Side-chain requirements of a minibinder against a SET domain-containing protein

The site on this SET domain-containing protein from Candidatus Pelagibacterales posed a mixed chemical problem. It combined an exposed strand edge, a patch of hydrophobic side chains and a scattering of charges, so a binder had to cover nonpolar surface without stranding polar groups. No experimental measurements were used; all structures and binding effects were computational predictions.

Target sequence: MYRPLPNQLTIRNSAIEGLGLFSEIKINKDSFIGVTHVKHETFPNSYIRTPLGGFYNHSENPNIIKMGMDIFPGYEFGKTLDLNSLSTISKKNEKNFKYLFLVSLKDIDPGQELVAQYTFYQF

Starting 84-residue minibinder: NDRKRVIVLMILLYIMRAIPDATKEELEEAYEQFSEQMEKWTESDTELDLKATLKSNGTKYKIYAKIIFDEDGDIWINVKIHKQ

Backbone model:
Amino acid sequence: MYRPLPNQLTIRNSAIEGLGLFSEIKINKDSFIGVTHVKHETFPNSYIRTPLGGFYNHSENPNIIKMGMDIFPGYEFGKTLDLNSLSTISKKNEKNFKYLFLVSLKDIDPGQELVAQYTFYQF
Amino acid sequence: NDRKRVIVLMILLYIMRAIPDATKEELEEAYEQFSEQMEKWTESDTELDLKATLKSNGTKYKIYAKIIFDEDGDIWINVKIHKQ
């Protein structure tokens, strides 16, 4: 399954490397951004990658984090995740899937590039 | 730090789906237990094993969260919840 890029994000030339992922709006810290990959357990070495998954760059000073779980997060773009506003997602997960997704670590202003730190990045 | 906070929030997402009747106060107690253990995380760790207890509506749960930092740089969060 192929998922479109959220309308609030765009792809531009990056000062870091090649193309990069940029926000057109304010994103508050601790906000859900989107699913980057869907992994099927029957074929665990293959991912279905969304456009979101292909365009962010590495930085030593990241403003997003990529994480994986066996539940579909189900939040809309920009939903702030905190203990006071978290709500139970009522939809059942599709069995046999794992999901990689992005969450903001910091406030991201309009025009800023979204960047992650790769755990095994080396000089 | 920011990454530790977001990881613990995602563990709570899992708990909220598994124990939908848990109150905010009960979830805050689990949050504090996981947050305290996340303070020991260093960037050299390849996995973390965290645990917490939660009592809700007379039922006691033991919650295990395994966080795996894989070779591709992805962070995997696996949660198991056992009713006591």
């Amino acid at each position: 399954m192929y998922r479109p890029l959220p309308n609030q994000l765009t792809i531009r030339n990056s000062a870091i490397e090649g193309l990069g992922l940029f926000s057109e709006i304010k994103i508050n810290k601790d906000s859900f951004i989107g699913v980057t990959h869907v992994k099927h357990e029957t074929f665990p070495n293959s991912y279905i990658r969304t456009p979101l998954g292909g365009f962010y760059n590495h930085s030593e000073n990241p403003n997003i984090i990529k994480m994986g779980m066996d539940i579909f997060p189900g939040y809309e773009f920009g939903k702030t995740l905190d203990l006071n506003s978290l709500s139970t997602i009522s939809k059942k997960n599709e069995k046999n899937f794992k999901y990689l997704f992005l969450v903001s670590l910091k406030d991201i202003d309009p025009g800023q590039e979204l960047v992650a730190q790769y755990t095994f990045y080396q000089f | 730090n920011d990454r530790k906070r977001v990881i613990v929030l995602m563990i709570l997402l899992y708990i909220m789906r598994a124990i939908p009747d848990a109150t905010k106060e009960e979830l805050e107690e689990a949050y504090e237990q996981f947050s305290e253990q996340m303070e020991k995380w260093t960037e050299s760790d390849t996995e973390l094993d965290l645990k917490a207890t939660l009592k809700s509506n007379g039922t006691k749960y033991k919650i295990y969260a395994k966080i795996i930092f894989d070779e591709d740089g992805d962070i995997w969060i696996n949660v198991k919840i056992h009713k006591q």

The starting design met the target with its first two helices and its third strand. Each trial was compared with the parent sequence, the best design up to that point. Mutations always refer to the binder, and target residues are identified as such.

Trial 1. E28Y+I75W altered the second helix and the third strand. E28 had rested against target L83, while I75 had contacted target I65 and M67 and formed a backbone hydrogen bond with target G68. Of note, the pair greatly weakened predicted affinity and was discarded. No reliable complex was obtained. Tryptophan may have been too bulky to let the strands pair, although the tyrosine could also have contributed.

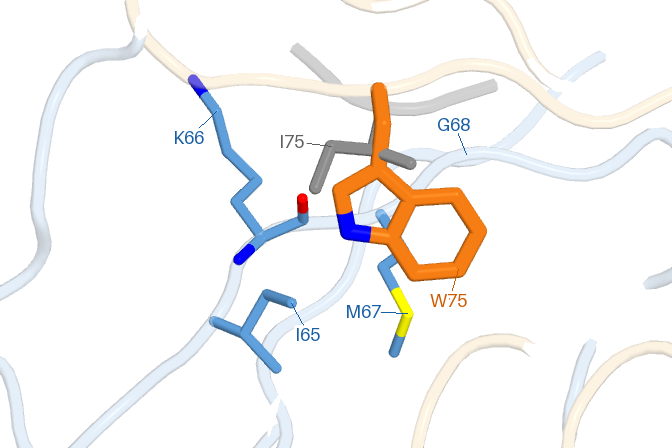
I75W overlaid on the parent pose, with the old side chain in gray, the new one in orange and target I65, K66, M67 and G68 in blue. Throughout, dashed lines are the polar contacts of just the one model drawn; the description keeps to bonds found in a majority of the models.

Trial 2. V6D+R17Y changed two positions in the first helix. V6 had sat against target I65, M67 and V103; R17 had touched target I71 and I89 and hydrogen-bonded to target N93 and the backbone of K91. In terms of binding, the pair presumably made the design far inferior to the parent sequence, and it was dropped. The binder could not be placed with confidence. Burying a carboxylate among hydrophobic groups is costly, and tyrosine probably could not reproduce the hydrogen bonds of arginine.

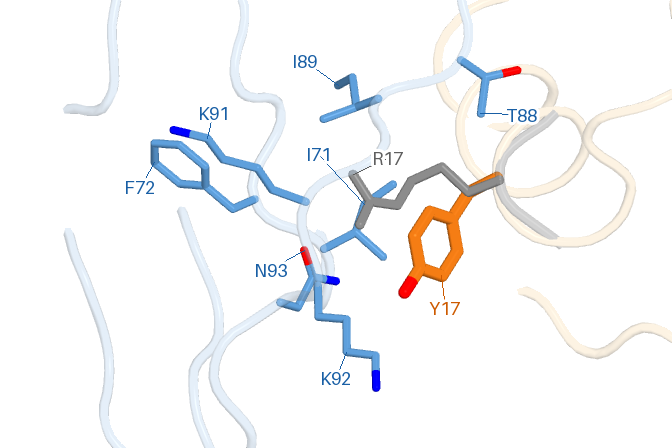
R17Y overlaid on the parent pose near target I71, I89, K91 and N93.

Trial 3. R5P+I77E affected the first helix and third strand. R5 had formed a salt bridge with target D30 and a hydrogen bond to the backbone of target L105, despite lying near the positive target K29. I77 had paired its backbone with target G68. Here the mutations sharply lowered predicted binding and were not kept. No convincing pose emerged. Proline removed the positive charge and may have distorted the helix, while glutamate may have disturbed the strand pairing.

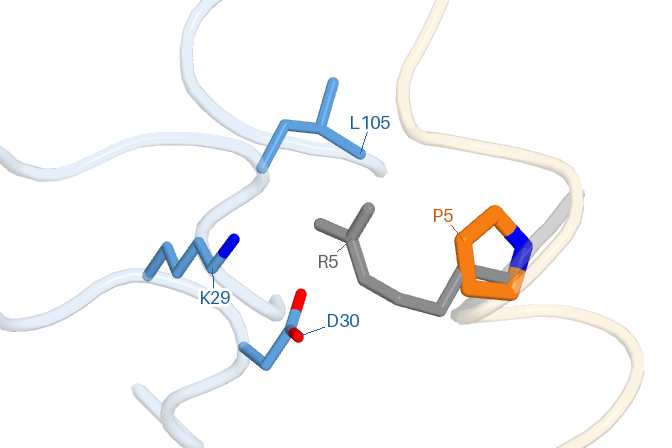
R5P overlaid on the parent pose beside target K29, D30 and L105.

Trial 4. R3M+I75V replaced R3, which had contacted target I65 and L105 and hydrogen-bonded to target Q117, and shortened I75 at the strand edge. Notably, the pair improved predicted affinity and entered the parent sequence. M3 lay against target I65, as did V75, whose backbone now bonded to target K66 as well as G68. Binder I7 gained contact with target M67, although binder Y14 lost its hydrogen bond to target D70. A smaller, still branched side chain may have let the strands close further, and methionine suited a nonpolar neighbor, but neither effect was isolated.

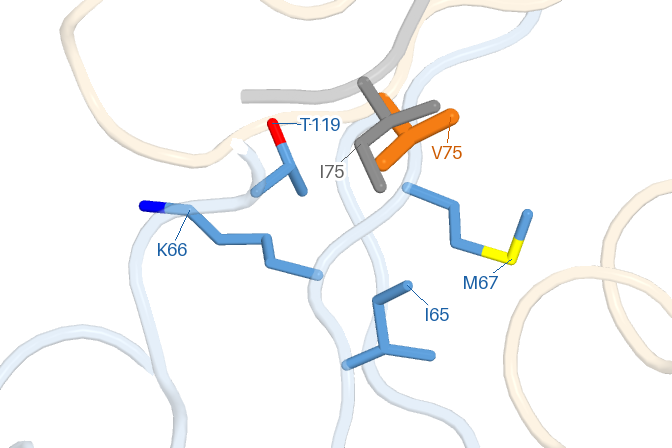
I75V beside target I65, K66, M67 and T119.

Trial 5. D2W+I77N changed D2, which had touched target L105 from the start of the first helix, and I77, which by now lay against target M67 and M69 while pairing with G68. For target binding, the variant was expected to be much worse than the parent sequence and was rejected. Its placement was uncertain. As with glutamate earlier, a polar residue at position 77 may have suited the target methionines poorly, though an effect of the tryptophan could not be excluded.

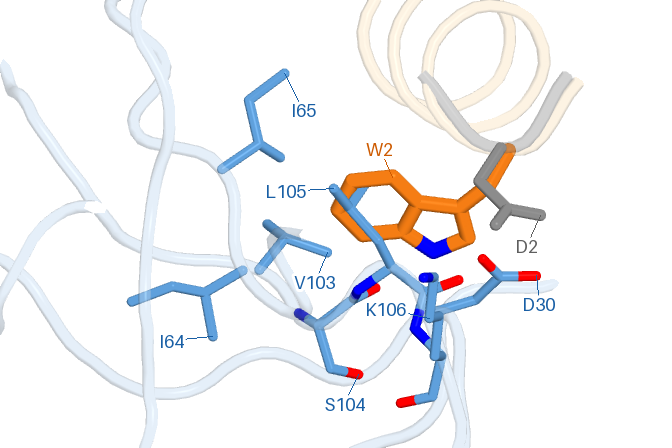
D2W overlaid on the parent pose near target V103, S104, L105 and K106.

Trial 6. M10R+L13K put two positive charges on the first helix. M10 had contacted target M67, M69 and F101, and L13 had contacted target I71, Y75 and L86. Here computed binding fell steeply, and the parent sequence stayed. The binder adopted a different pose, in which R10 touched target F120 and K13 had no consistent partner. The hydrophobic patch probably could not accommodate the charges.

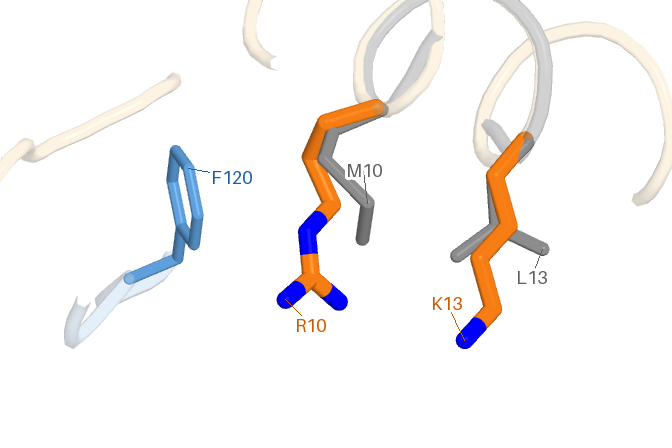
M10R+L13K with target F120, the old binder overlaid on the new pose.

Trial 7. V75A+W76K changed adjacent residues in the third strand. V75 had touched target I65 and paired with target K66 and G68, while W76 had covered target G68, K98 and L100. The pair severely weakened predicted affinity and was set aside. No dependable pose was found. Alanine offers less surface and favors strands less than valine, and lysine replaced a broad ring with a positive charge near target K98; either could have been responsible.

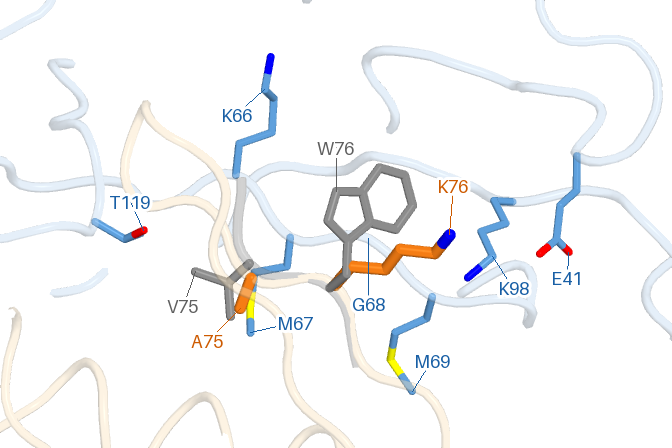
V75A+W76K overlaid on the parent pose near target K66, M67, G68, M69 and K98.

Trial 8. L13G+E28D removed the side chain facing target I71, Y75 and L86 and shortened the one facing target L83. In terms of binding, the variant was presumably on par with the parent sequence, which was retained. G13 only grazed target Y75 and L86, D28 still reached target L83, and binder L9 gained contact with target L81. Leucine thus appeared dispensable at position 13, suggesting that trial 6 reflected added charge or the loss of M10 more than the loss of L13.

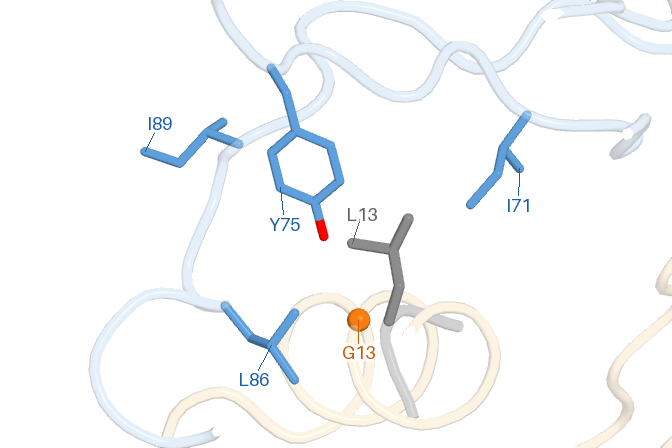
L13G near target I71, Y75, L86 and I89.

Trial 9. K24L+E43P replaced K24 in the second helix, which had hydrogen-bonded to target N84, and the loop residue E43, which had only brushed target Y121. Here the mutations raised predicted binding and were carried forward. L24 settled against target L83, which binder Y31 now also reached, while P43 remained marginal to the interface. Better hydrophobic coverage of target L83 was a plausible cause, although proline may also have stiffened the loop.

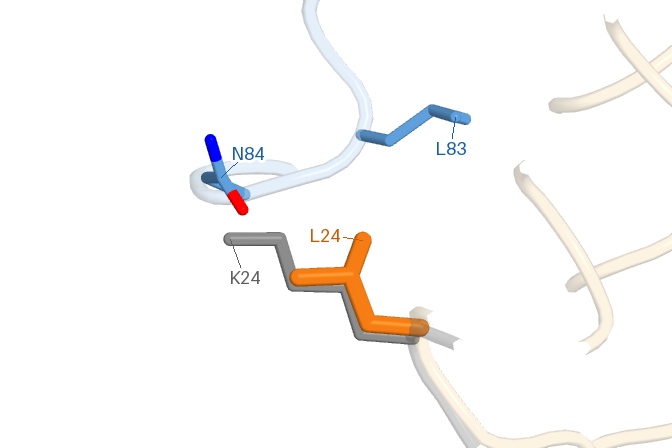
K24L beside target L83 and N84.

Trial 10. E71K+D74T changed a loop residue that had made slight contact with target Y118 and F120, and a strand residue that had touched target L100 and formed a salt bridge with target K66. Of note, the pair left predicted affinity about as it was and was not adopted. K71 lay against target Y121, and T74 hydrogen-bonded to target K66. These contacts may have offset the lost salt bridge.

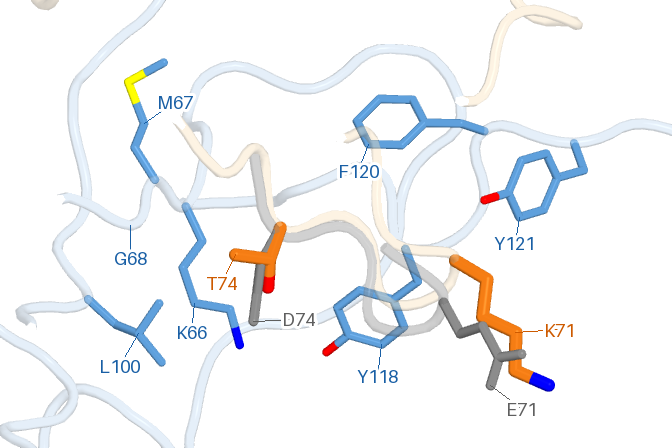
E71K+D74T near target K66, L100, Y118, F120 and Y121.

Trial 11. M3Q+M10F replaced two methionines of the first helix, M3 against target I65 and M10 against target M67, M69 and F101. As a binder, the variant was expected to fall far below the parent sequence, and it was discarded. The complex could not be modelled reliably. The rigid phenyl ring may have fitted poorly where a flexible chain had sat, and glutamine made the contact with target I65 more polar.

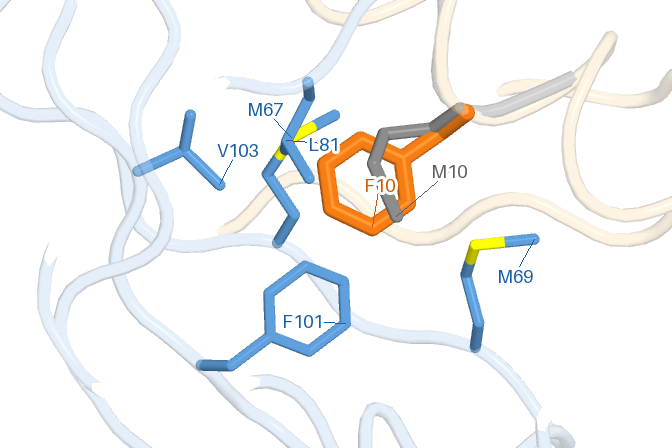
M10F overlaid on the parent pose among target M67, M69, L81, F101 and V103.

Trial 12. M10L+M16K changed M10, still against target M67, M69 and F101, and M16, which had touched target L86 from the same helix. Here predicted binding rose, and both mutations joined the parent sequence. L10 kept the methionine's partners and added target L81, while K16 maintained contact with target L86. Binder L9 also reached target L81 and L83. Taken with the arginine and phenylalanine variants, this suggested that position 10 suited a medium-sized aliphatic residue, though the lysine may have shared in the gain.

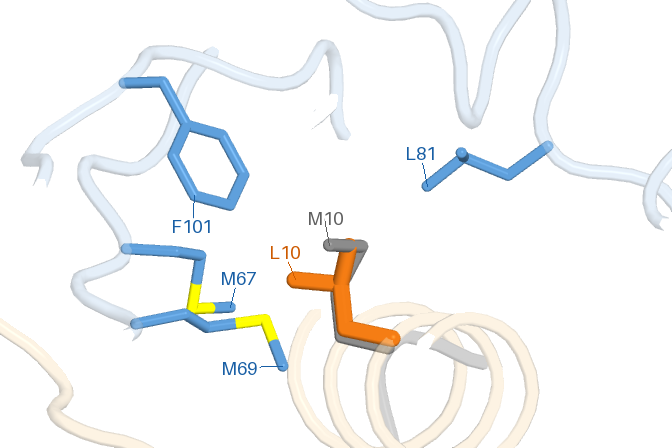
M10L among target M67, M69, L81 and F101.

Trial 13. D2E+S44D lengthened the acidic side chain beside target L105 and changed a loop serine that had no regular target contact. The pair left computed affinity essentially unchanged and was not retained. E2 still touched target L105, and D44 found no lasting partner. A conservative exchange and a mutation outside the interface probably altered little.

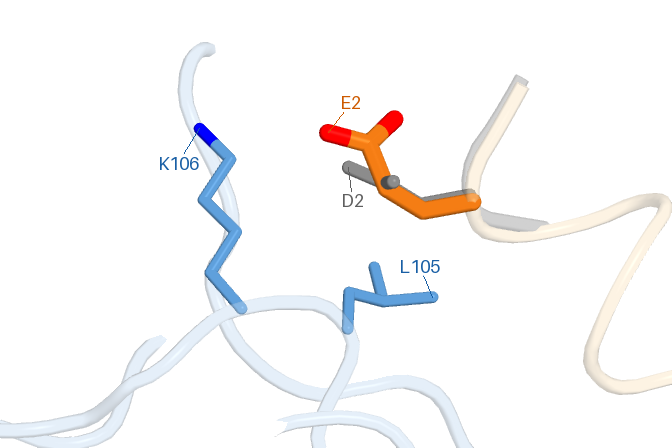
D2E beside target L105 and K106.

Trial 14. I7F+I77N replaced I7, which had contacted target M67 from the first helix, and I77, which had touched target M69 and paired with target G68. In terms of binding, the variant was presumably far inferior to the parent sequence and was dropped. No trustworthy pose resulted. Every polar replacement of I77 had fared badly, pointing to a need for a hydrophobic residue there, but each came with another mutation, and F7 may itself have crowded target M67.

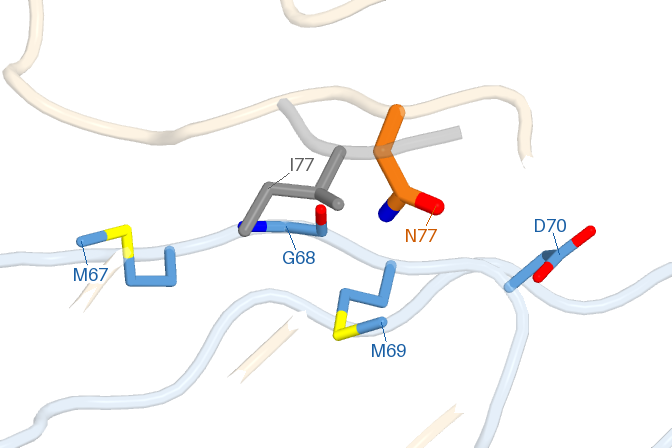
I77N overlaid on the parent pose beside target M67, G68, M69 and D70.

Trial 15. L24V+E28L changed the second helix, where L24 had contacted target L83 and N84 and E28 had only skimmed target L83. Here predicted binding held steady, and the parent sequence stood. Both V24 and L28 lay against target L83, but binder L9 lost that contact. Coverage of this leucine seemed to have been redistributed more than increased.

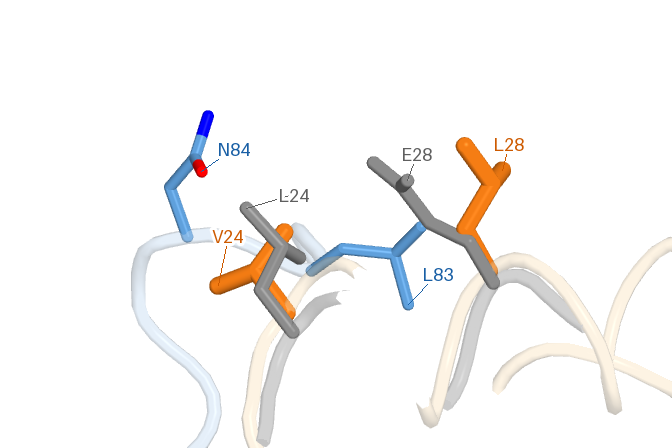
L24V+E28L beside target L83 and N84.

Trial 16. V6N+R17L replaced V6, against target M67 and V103, and R17, which by now touched target K91 and hydrogen-bonded to the backbone of target F72 and P73. Notably, the pair greatly reduced predicted affinity and was rejected. The binder had no well-defined placement. As in trial 2, a polar group had entered a hydrophobic site while the arginine's hydrogen bonds were removed, so the two costs could not be separated.

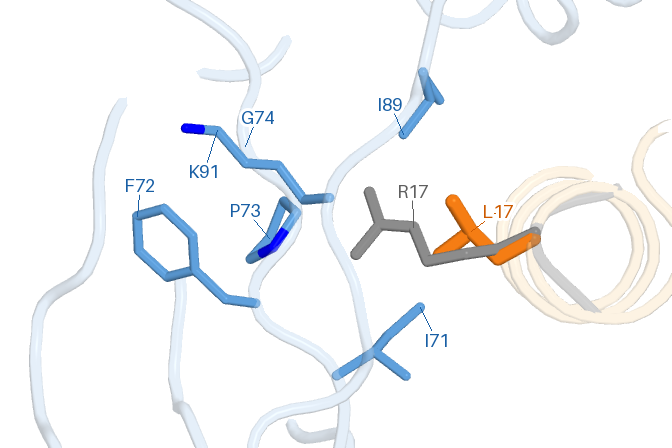
R17L overlaid on the parent pose near target F72, P73, I89 and K91.

Trial 17. E71K+D74T was applied to the updated parent sequence, in which E71 had grazed target F120 and D74 had touched target L100 and formed a salt bridge with target K66. For target binding, the variant was expected to match the parent sequence, and it was not kept. K71 again met target Y121, while T74 touched target K66 without a hydrogen bond. The salt bridge therefore appeared nonessential, at least alongside K71.

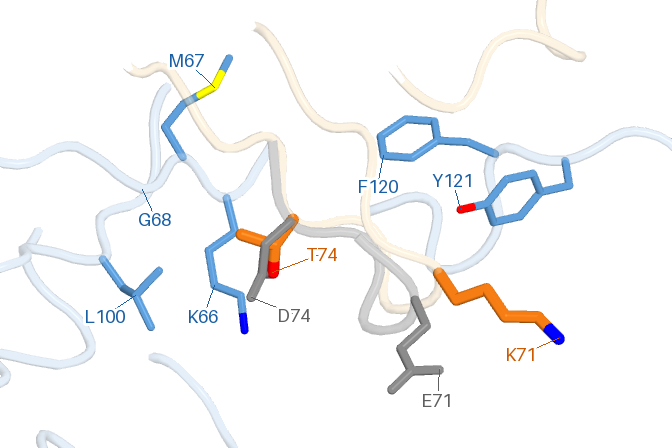
E71K+D74T near target K66, L100, F120 and Y121.

The best design was that of trial 12, carrying R3M+M10L+M16K+K24L+E43P+I75V. It had a confidently modelled interface and far better predicted binding than the starting design.

Final sequence: NDMKRVIVLLILLYIKRAIPDATLEELEEAYEQFSEQMEKWTPSDTELDLKATLKSNGTKYKIYAKIIFDEDGDVWINVKIHKQ

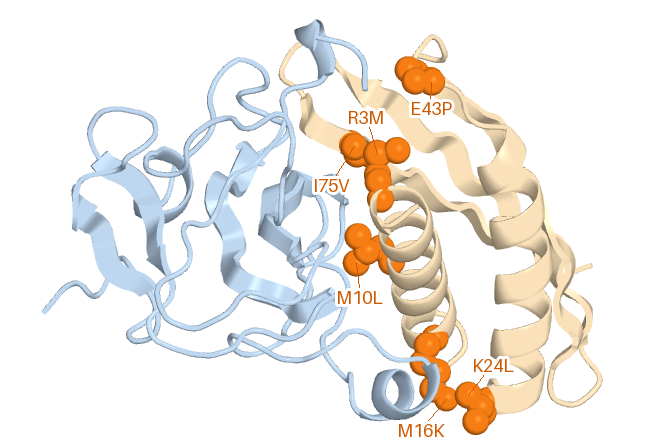
The final complex, with the target in pale blue, the binder in pale orange and side chains differing from the start as orange spheres.

Overall, the predictions favored a hydrophobic helix face beside a strand paired with target K66 and G68, although paired mutations left individual preferences as inferences. On the helix, they favored modest aliphatic residues at binder positions 3, 6, 7 and 10, covering target I65, M67, M69, L81, F101 and V103. On the strand, they favored branched V75 and I77, with aromatic W76 over target K98 and L100. A nonpolar residue at position 24 suited target L83, while R5 and R17 supplied polar contacts to target D30 and to backbone groups. Positions 13, 28, 44, 71 and 74 tolerated some change, as did an acidic exchange at position 2. The predictions disfavored polar or charged residues at positions 6, 10 and 77, large rings at 7, 10 and 75, proline at 5, and the loss of R17 or W76.